The site on this target, a DUF5659 domain-containing protein from Leifsonia sp. 71-9, posed a problem of mixed chemistry. Aromatic and aliphatic side chains lay among charged groups and exposed loop backbone, so an antibody had to cover greasy surface without stranding polar atoms.

Target sequence: MTRQEALDIMQNEDLEQFAFFGLPYHPNRVLIYKRGAQWIVENTDERAAPGATRTFVSEEGALDLFVERLRLSAVE

Starting antibody Fv: VH: EVKLVESEGGLVQPGSSMKFSCTASGFTFSDSYMAWVRQVPGKGLEWVANIADVLGYADYLDSLKSRFIISRDNAKNILYLQMSSLKSEDTATYYCARLEINYTFLYWGQGTTLTVSS VL: DIVMTQSQKFMSTSVGDRVSVTCKASQNVNNFLAWYQQKPGQSPKALIYSASTRYSGVPDRFTGSGSGTDFTLTINNVQSEDLAYFCQQFSNQRATFGGGTKLEIK

Folding the sequences together gives this model.
Amino acid sequence: MTRQEALDIMQNEDLEQFAFFGLPYHPNRVLIYKRGAQWIVENTDERAAPGATRTFVSEEGALDLFVERLRLSAVE
Amino acid sequence: EVKLVESEGGLVQPGSSMKFSCTASGFTFSDSYMAWVRQVPGKGLEWVANIADVLGYADYLDSLKSRFIISRDNAKNILYLQMSSLKSEDTATYYCARLEINYTFLYWGQGTTLTVSS
Amino acid sequence: DIVMTQSQKFMSTSVGDRVSVTCKASQNVNNFLAWYQQKPGQSPKALIYSASTRYSGVPDRFTGSGSGTDFTLTINNVQSEDLAYFCQQFSNQRATFGGGTKLEIK
């Protein structure tokens, strides 16, 4: 999905509370950030330990997974 | 060399609008997490807003969210702060800063002063 | 928001002394704590990140310690140019700063 689509979904579905953008190591969030040319999507626990890390070459692919994981966090 | 340069400050009346810019060089600006931090004379530092490289996602100090807009132009390497409905409480030195991977502001501009006075 | 408290606003000291600047967080911030120095008319300079790690080029007379809610910046061999020190945390997508501690050098 595009940036604007992801932003609209997050706002409309109140998903921002589960997200963290642009930097690693934030606790208890679904993270999306860049490392060189690669996009990283991962989940963190209460100690900021990363898990379920996936890497993408495209922003669109990373955003698809990022929004999917945010929606999962909202369902519990 | 990493360099951040804020635009010229000003004296404005309450209710006015103002826009600051910060020109960045010496790093890949489009990959940066940028922020505005202000300092009231004789007081501590206050975080104003930040903007991620990812999605251009922005967040704000709650009391400023309705009046301030952070934005970026990655083609020109410029960070912006648009301020509206200015109050005397907004009188401060405003710093452009880069947030590092370790959650610290390592690089700061020289600061630019906004004075809001009748 | 997490409140950062520096209980000592001013500290009197002399060149060559050892001083400790304290910072208390209202909630656990783990080790996501930074220390800054600020001289009059200058922007802040980062000294310490992750509670205890010095930035490159920062003298080893600056030592950060603590975790959770209670943090200390220890300054050995205080010099005439040491002026103001601030702590900062970043969590919940927001930064907050301590009110600062100014050294008054005799």
């Amino acid at each position: 999905m595009t940036r604007q689509e992801a932003l609209d979904i997050m706002q409309n579905e109140d998903l921002e509370q589960f997200a963290f953008f642009g930097l690693p190591y934030h606790p208890n969030r679904v993270l999306i950030y860049k490392r060189g040319a690669q996009w990283i999507v991962e989940n963190t626990d209460e100690r900021a330990a990363p898990g379920a890390t996936r890497t993408f070459v495209s922003e669109e692919g990373a955003l698809d997974l990022f929004v999917e994981r945010l929606r999962l966090s909202a369902v519990e | 060399e990493v360099k951040l340069v804020e635009s010229e400050g000003g004296l404005v009346q309450p209710g006015s609008s103002m826009k600051f810019s910060c020109t960045a060089s010496g790093f890949t600006f489009s990959d940066s997490y940028m922020a505005w931090v202000r300092q009231v004379p004789g007081k501590g530092l206050e975080w104003v807003a930040n903007i991620a490289d990812v999605l251009g996602y922005a967040d704000y100090l709650d009391s400023l969210k309705s009046r301030f807009i952070i934005s970026r132009d990655n083609a020109k390497n410029i960070l912006y702060l648009q301020m509206s409905s200015l109050k005397s409480e907004d009188t401060a030195t405003y710093y452009c800063a880069r947030l590092e991977i370790n959650y610290t502001f390592l690089y700061w501009g020289q600061g630019t002063t906004l004075t809001v006075s009748s | 928001d997490i409140v950062m408290t520096q209980s000592q606003k001013f500290m009197s000291t002399s060149v060559g002394d050892r001083v400790s600047v304290t910072c208390k967080a209202s909630q656990n911030v783990n080790n996501f704590l930074a220390w800054y120095q600020q001289k009059p008319g200058q922007s802040p300079k980062a000294l310490i990140y992750s509670a205890s790690t010095r930035y490159s080029g920062v003298p080893d007379r600056f030592t950060g310690s603590g975790s959770g809610t209670d943090f200390t910046l220890t300054i050995n061999n205080v010099q005439s140019e040491d002026l103001a020190y601030f702590c900062q945390q970043f969590s919940n997508q927001r930064a907050t700063f301590g009110g600062g501690t100014k050294l008054e050098i005799k």

The structures and binding effects described here were plausible predictions, never measurements. Numbering runs sequentially along each chain; antibody residues carry VH or VL, and all others belong to the target. Each candidate was compared with the reference, the best design up to that point.

## VH I101 and VL Y55

The first candidate combined VH I101->E and VL Y55->A. The isoleucine, in CDR-H3, rested against P24, while the tyrosine had no steady contact. The computed call was that binding went up, and this became the reference.

The glutamate still touched P24 and the alanine stayed clear of the target. Elsewhere, VH Y33 reached F20, and VL Q93 engaged R29 and the E16 backbone, though VL N92 lost a hydrogen bond to H26. Neither substitution could be credited alone.

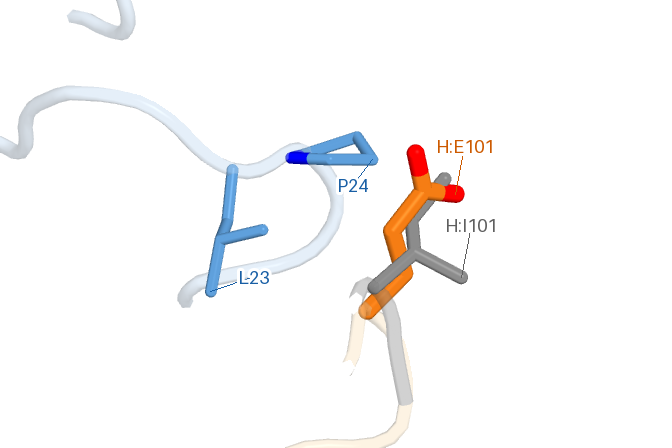
VH I101->E near L23 and P24, with the old side chain gray, the new one orange and target residues blue. In every panel, a dashed line is a polar contact in that particular model; the discussion ignores those that don't recur across predictions.

## VH D53 and L55

VH D53->G and VH L55->W both altered CDR-H2. The aspartate grazed G22 and K34; the leucine nestled among R3, L7, F21 and L63. The mutant was classified as strongly affinity-reducing in the prediction.

No reliable binding pose emerged. Tryptophan may have overfilled the leucine's space, or glycine may have loosened the loop.

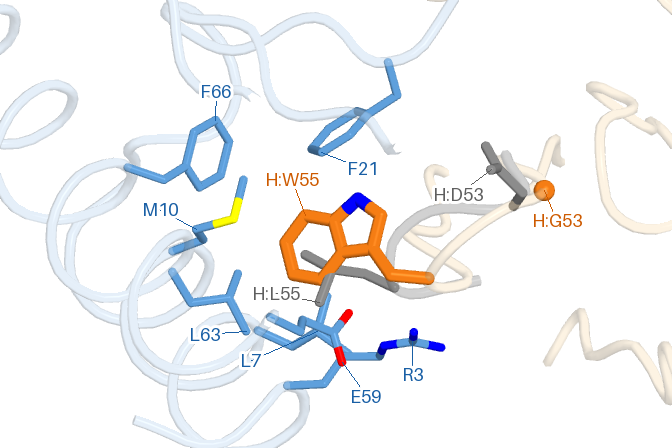
VH L55->W and D53->G, with target residues including R3, L7, F21 and L63.

## VH E101

VH E101->R reversed the charge beside P24. Modeling suggested that the antibody lost affinity.

Arginine kept P24 and hydrogen-bonded to the K34 backbone, but contacts with F20, H26 and E46 dropped away elsewhere. A positive side chain was probably a poor neighbor for K34 and R35.

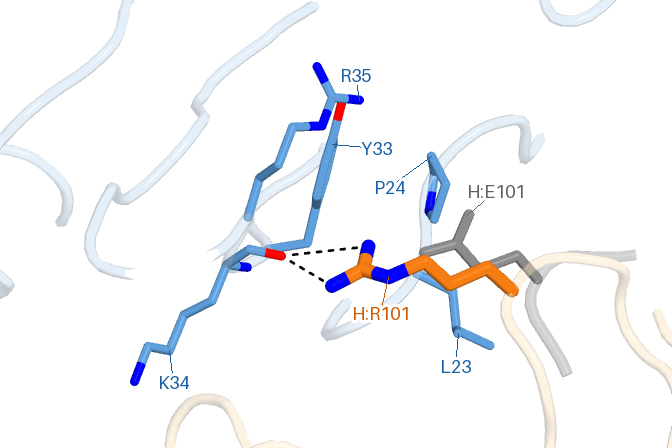
VH E101->R near P24, K34 and R35.

## VH V54

VH V54->L enlarged a residue that fitted against G22, I32, Y33 and W39. The predicted call: binding fell sharply.

The complex could not be modeled with confidence. Since only one carbon had been added, the likely explanation was a snug space suited to valine's short, branched shape.

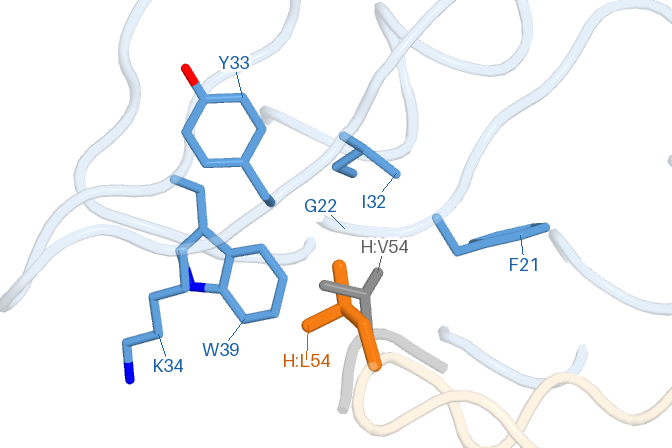
VH V54->L beside G22, I32, Y33 and W39.

## VH E101 and Y103

VH E101->A trimmed the side chain on P24. VH Y103->L replaced a tyrosine that lay against F20, L23, Y25 and H26 and hydrogen-bonded to the backbone of P24 and H26. The predicted classification was strongly affinity-reducing.

No dependable pose was found. Leucine could offer neither a broad ring nor side-chain hydrogen bonds, although the alanine may have shared responsibility.

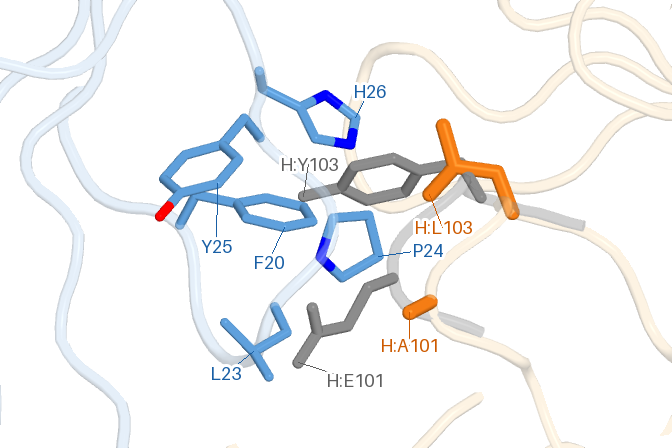
VH Y103->L and E101->A, with F20 and the L23 to H26 loop.

## VH L55 and Y103

VH L55->E put an acid against R3, L7, F21 and L63, while VH Y103->H put a smaller ring against F20 and the L23 to H26 loop. Modeling indicated a large loss of affinity.

The antibody's placement was uncertain. Burying charge among mostly hydrophobic residues was probably costly, and histidine may have been too short to reproduce the tyrosine's bonds.

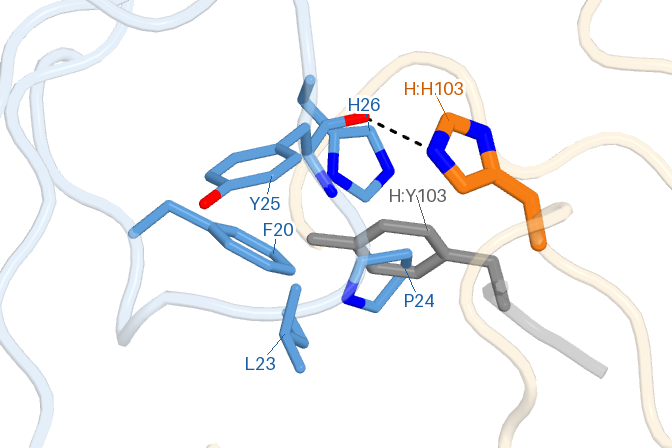
VH Y103->H beside F20, L23, P24, Y25 and H26.

## VH D31 and VL F32

VH D31->E lengthened an acid that formed a salt bridge with K34, and VL F32->W enlarged a ring touching P27 and A48. Binding was predicted to go down.

Tryptophan added Y25 to its neighbors, but glutamate only brushed K34 and G36, and VL Q93 let go of E16 and R29. The extra ring surface apparently did not repay the lost polar contacts.

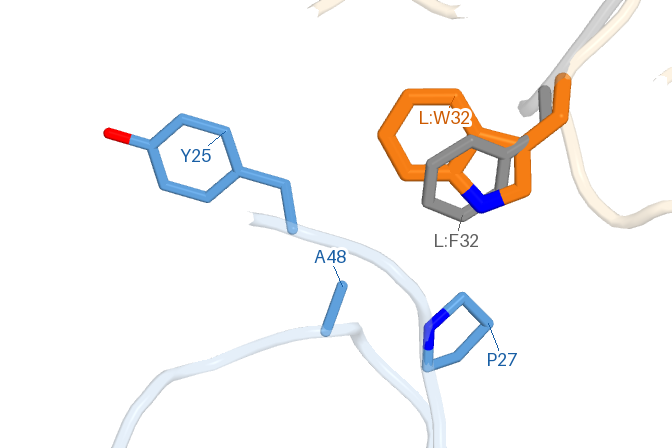
VL F32->W near Y25, P27 and A48.

## VH G56

VH G56->D changed a CDR-H2 position with no lasting target contact. The mutant was computed to be affinity-enhancing and became the reference.

The aspartate made no steady contact either, so contacts did not explain the gain. An effect on loop shape or longer-range electrostatics was possible.

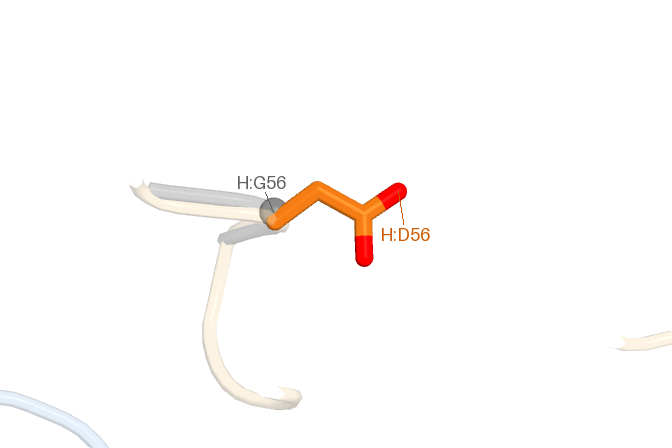
VH G56->D, with no target residue close enough to be drawn.

## VH Y33

VH Y33->F removed the hydroxyl from a CDR-H1 ring lying on F20 and L23. Modeling suggested that the antibody gained affinity, and the substitution was kept.

Phenylalanine held both contacts, and VL Q93 gained a hydrogen bond to R29. The hydroxyl had shown no bond to the target, so a plain ring probably suited this greasy patch better.

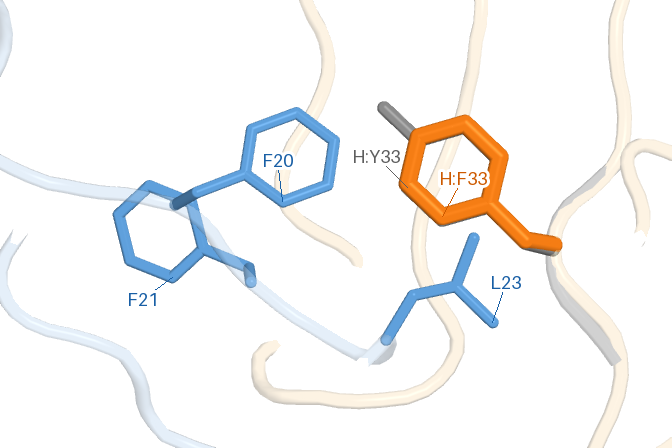
VH Y33->F beside F20, F21 and L23.

## VH Y57 and E101

VH Y57->N replaced a ring that touched F21 and E16 and hydrogen-bonded to the latter. VH E101->Q neutralized an acid that, in the current reference, touched P24 and formed a salt bridge with R35. The computed call was that binding dropped steeply.

No convincing pose remained. Losing the aromatic surface, the charge pair or both could have been responsible.

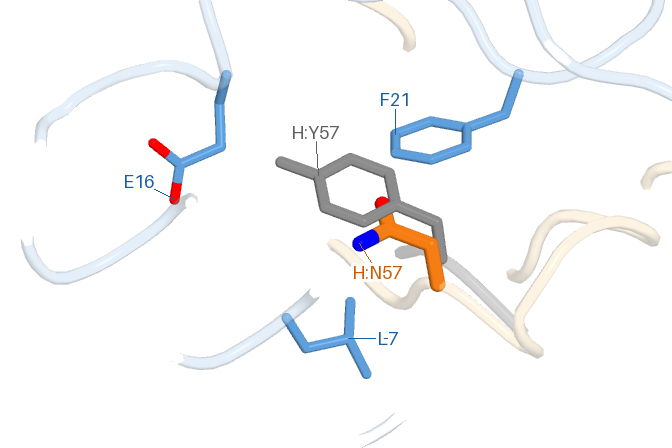
VH Y57->N near L7, E16 and F21.

## VH F33 and Y103

VH F33->V and VH Y103->I exchanged rings for branched aliphatic side chains. Both rings had touched F20 and L23, with the tyrosine also bonding to loop backbone. The prediction classed the mutant as affinity-reducing.

Valine touched G22 and L23 but missed F20. Isoleucine retained F20 and Y25 without the hydrogen bonds. These smaller groups seemed to preserve only part of the fit.

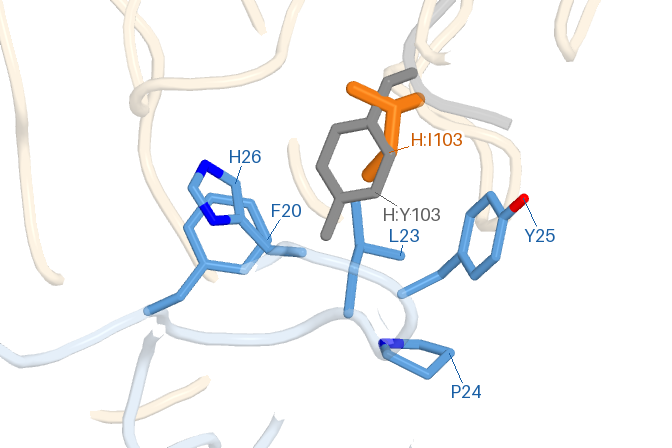
VH Y103->I against F20 and the L23 to H26 loop.

## VH Y103

VH Y103->R changed only the tyrosine spanning F20 and the L23 to H26 loop. Modeling pointed to a large loss of affinity.

Arginine touched F20 and bonded to the Y25 backbone, but gave up the tyrosine's other contacts. VH F33 also lost F20, and a new salt bridge from VH D56 to R3 did not compensate. A flexible, charged chain was apparently a poor stand-in for a flat ring.

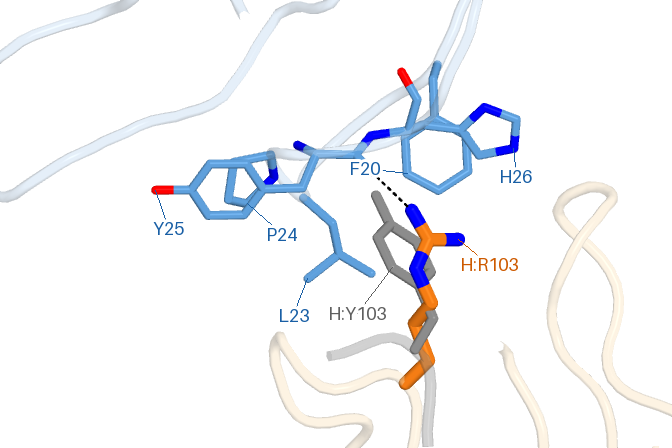
VH Y103->R with F20, L23, P24, Y25 and H26.

## VH S30 and V54

VH S30->K altered a serine that skimmed K34, and VH V54->F altered the valine against G22, I32 and W39. The predicted call: binding was far down.

The model settled on no trustworthy pose. Crowding by phenylalanine would fit the earlier leucine result, though lysine might also have repelled K34.

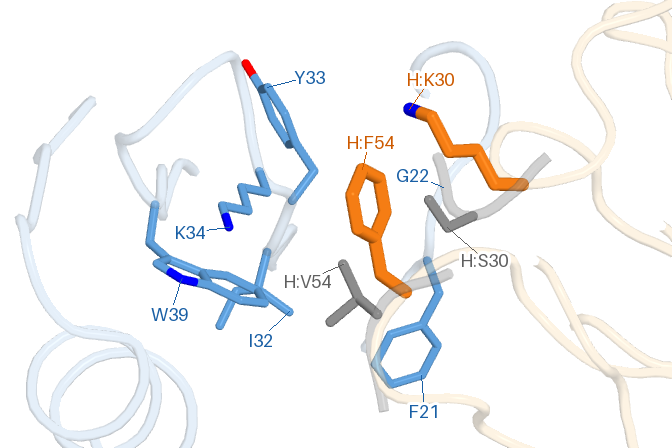
VH V54->F and S30->K, with target residues including G22, I32, K34 and W39.

## VH Y57 and Y103

VH Y57->F removed the hydroxyl from the ring bonded to E16, while VH Y103->N shortened the residue on F20 and the neighboring loop. The computed classification was strongly affinity-reducing.

The pose shifted. Phenylalanine touched M10, E16 and F21 without a hydrogen bond, and asparagine bonded only to the L23 backbone. VH F33 left F20 and L23, and VH D31 lost its salt bridge. One or both tyrosines had probably helped hold the antibody in position.

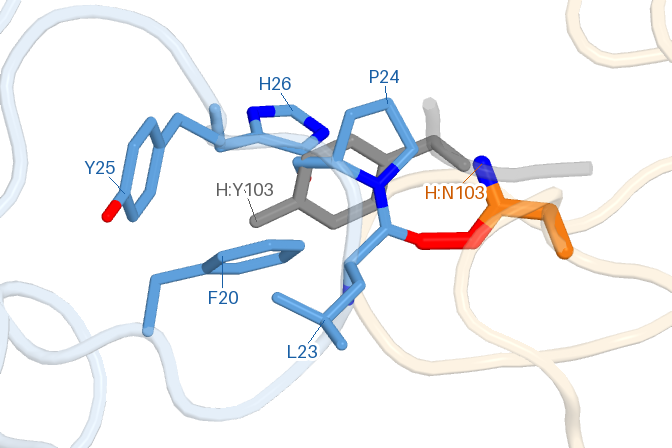
VH Y103->N near F20, L23, P24, Y25 and H26.

## VH D53 and VL F32

VH D53->P replaced an acid that by now formed a salt bridge with K34. VL F32->M replaced the ring on P27 and A48. Modeling suggested that the antibody gained affinity, making this the reference.

Proline rested on G22, and methionine kept only P27. K34 lost its salt bridges to both VH D53 and VH D31, so the contacts hardly explained the improvement. Proline may have stiffened CDR-H2 favorably, but neither substitution was tested alone.

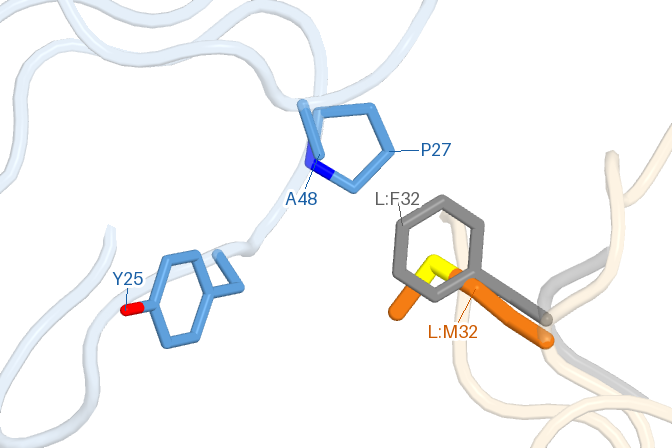
VL F32->M near Y25, P27 and A48.

## What the target favored

That candidate was the best overall, with a confidently modeled interface and far better predicted binding than the start. It carried VH Y33->F, D53->P, G56->D and I101->E, plus VL F32->M and Y55->A.

Final design: VH: EVKLVESEGGLVQPGSSMKFSCTASGFTFSDSFMAWVRQVPGKGLEWVANIAPVLDYADYLDSLKSRFIISRDNAKNILYLQMSSLKSEDTATYYCARLEENYTFLYWGQGTTLTVSS VL: DIVMTQSQKFMSTSVGDRVSVTCKASQNVNNMLAWYQQKPGQSPKALIYSASTRASGVPDRFTGSGSGTDFTLTINNVQSEDLAYFCQQFSNQRATFGGGTKLEIK

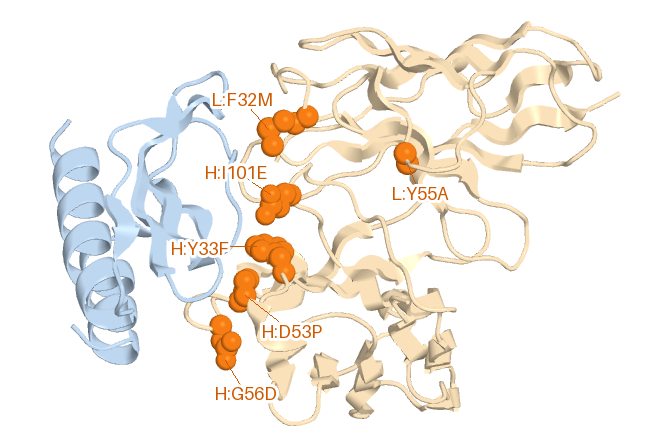
The whole final complex, with the target pale blue, the antibody pale orange and side chains that differ from the start as orange spheres.

The predictions favored a closely fitted hydrophobic center around F20 to L23. That meant phenylalanine at VH 33, compact valine at VH 54 and leucine at VH 55. Tyrosine was favored at VH 103, where it combined packing with backbone hydrogen bonds, and at VH 57, facing E16 and F21. The evidence for VH 55 and 57 came only from paired substitutions.

Around that center, the models favored glutamate at VH 101 near R35 and aspartate at VH 56, while VL Q93 supplied backbone hydrogen bonds and salt bridges to K34 proved dispensable. They argued against extra bulk at VH 54, positive charge at VH 101 and trading away the tyrosine at VH 103.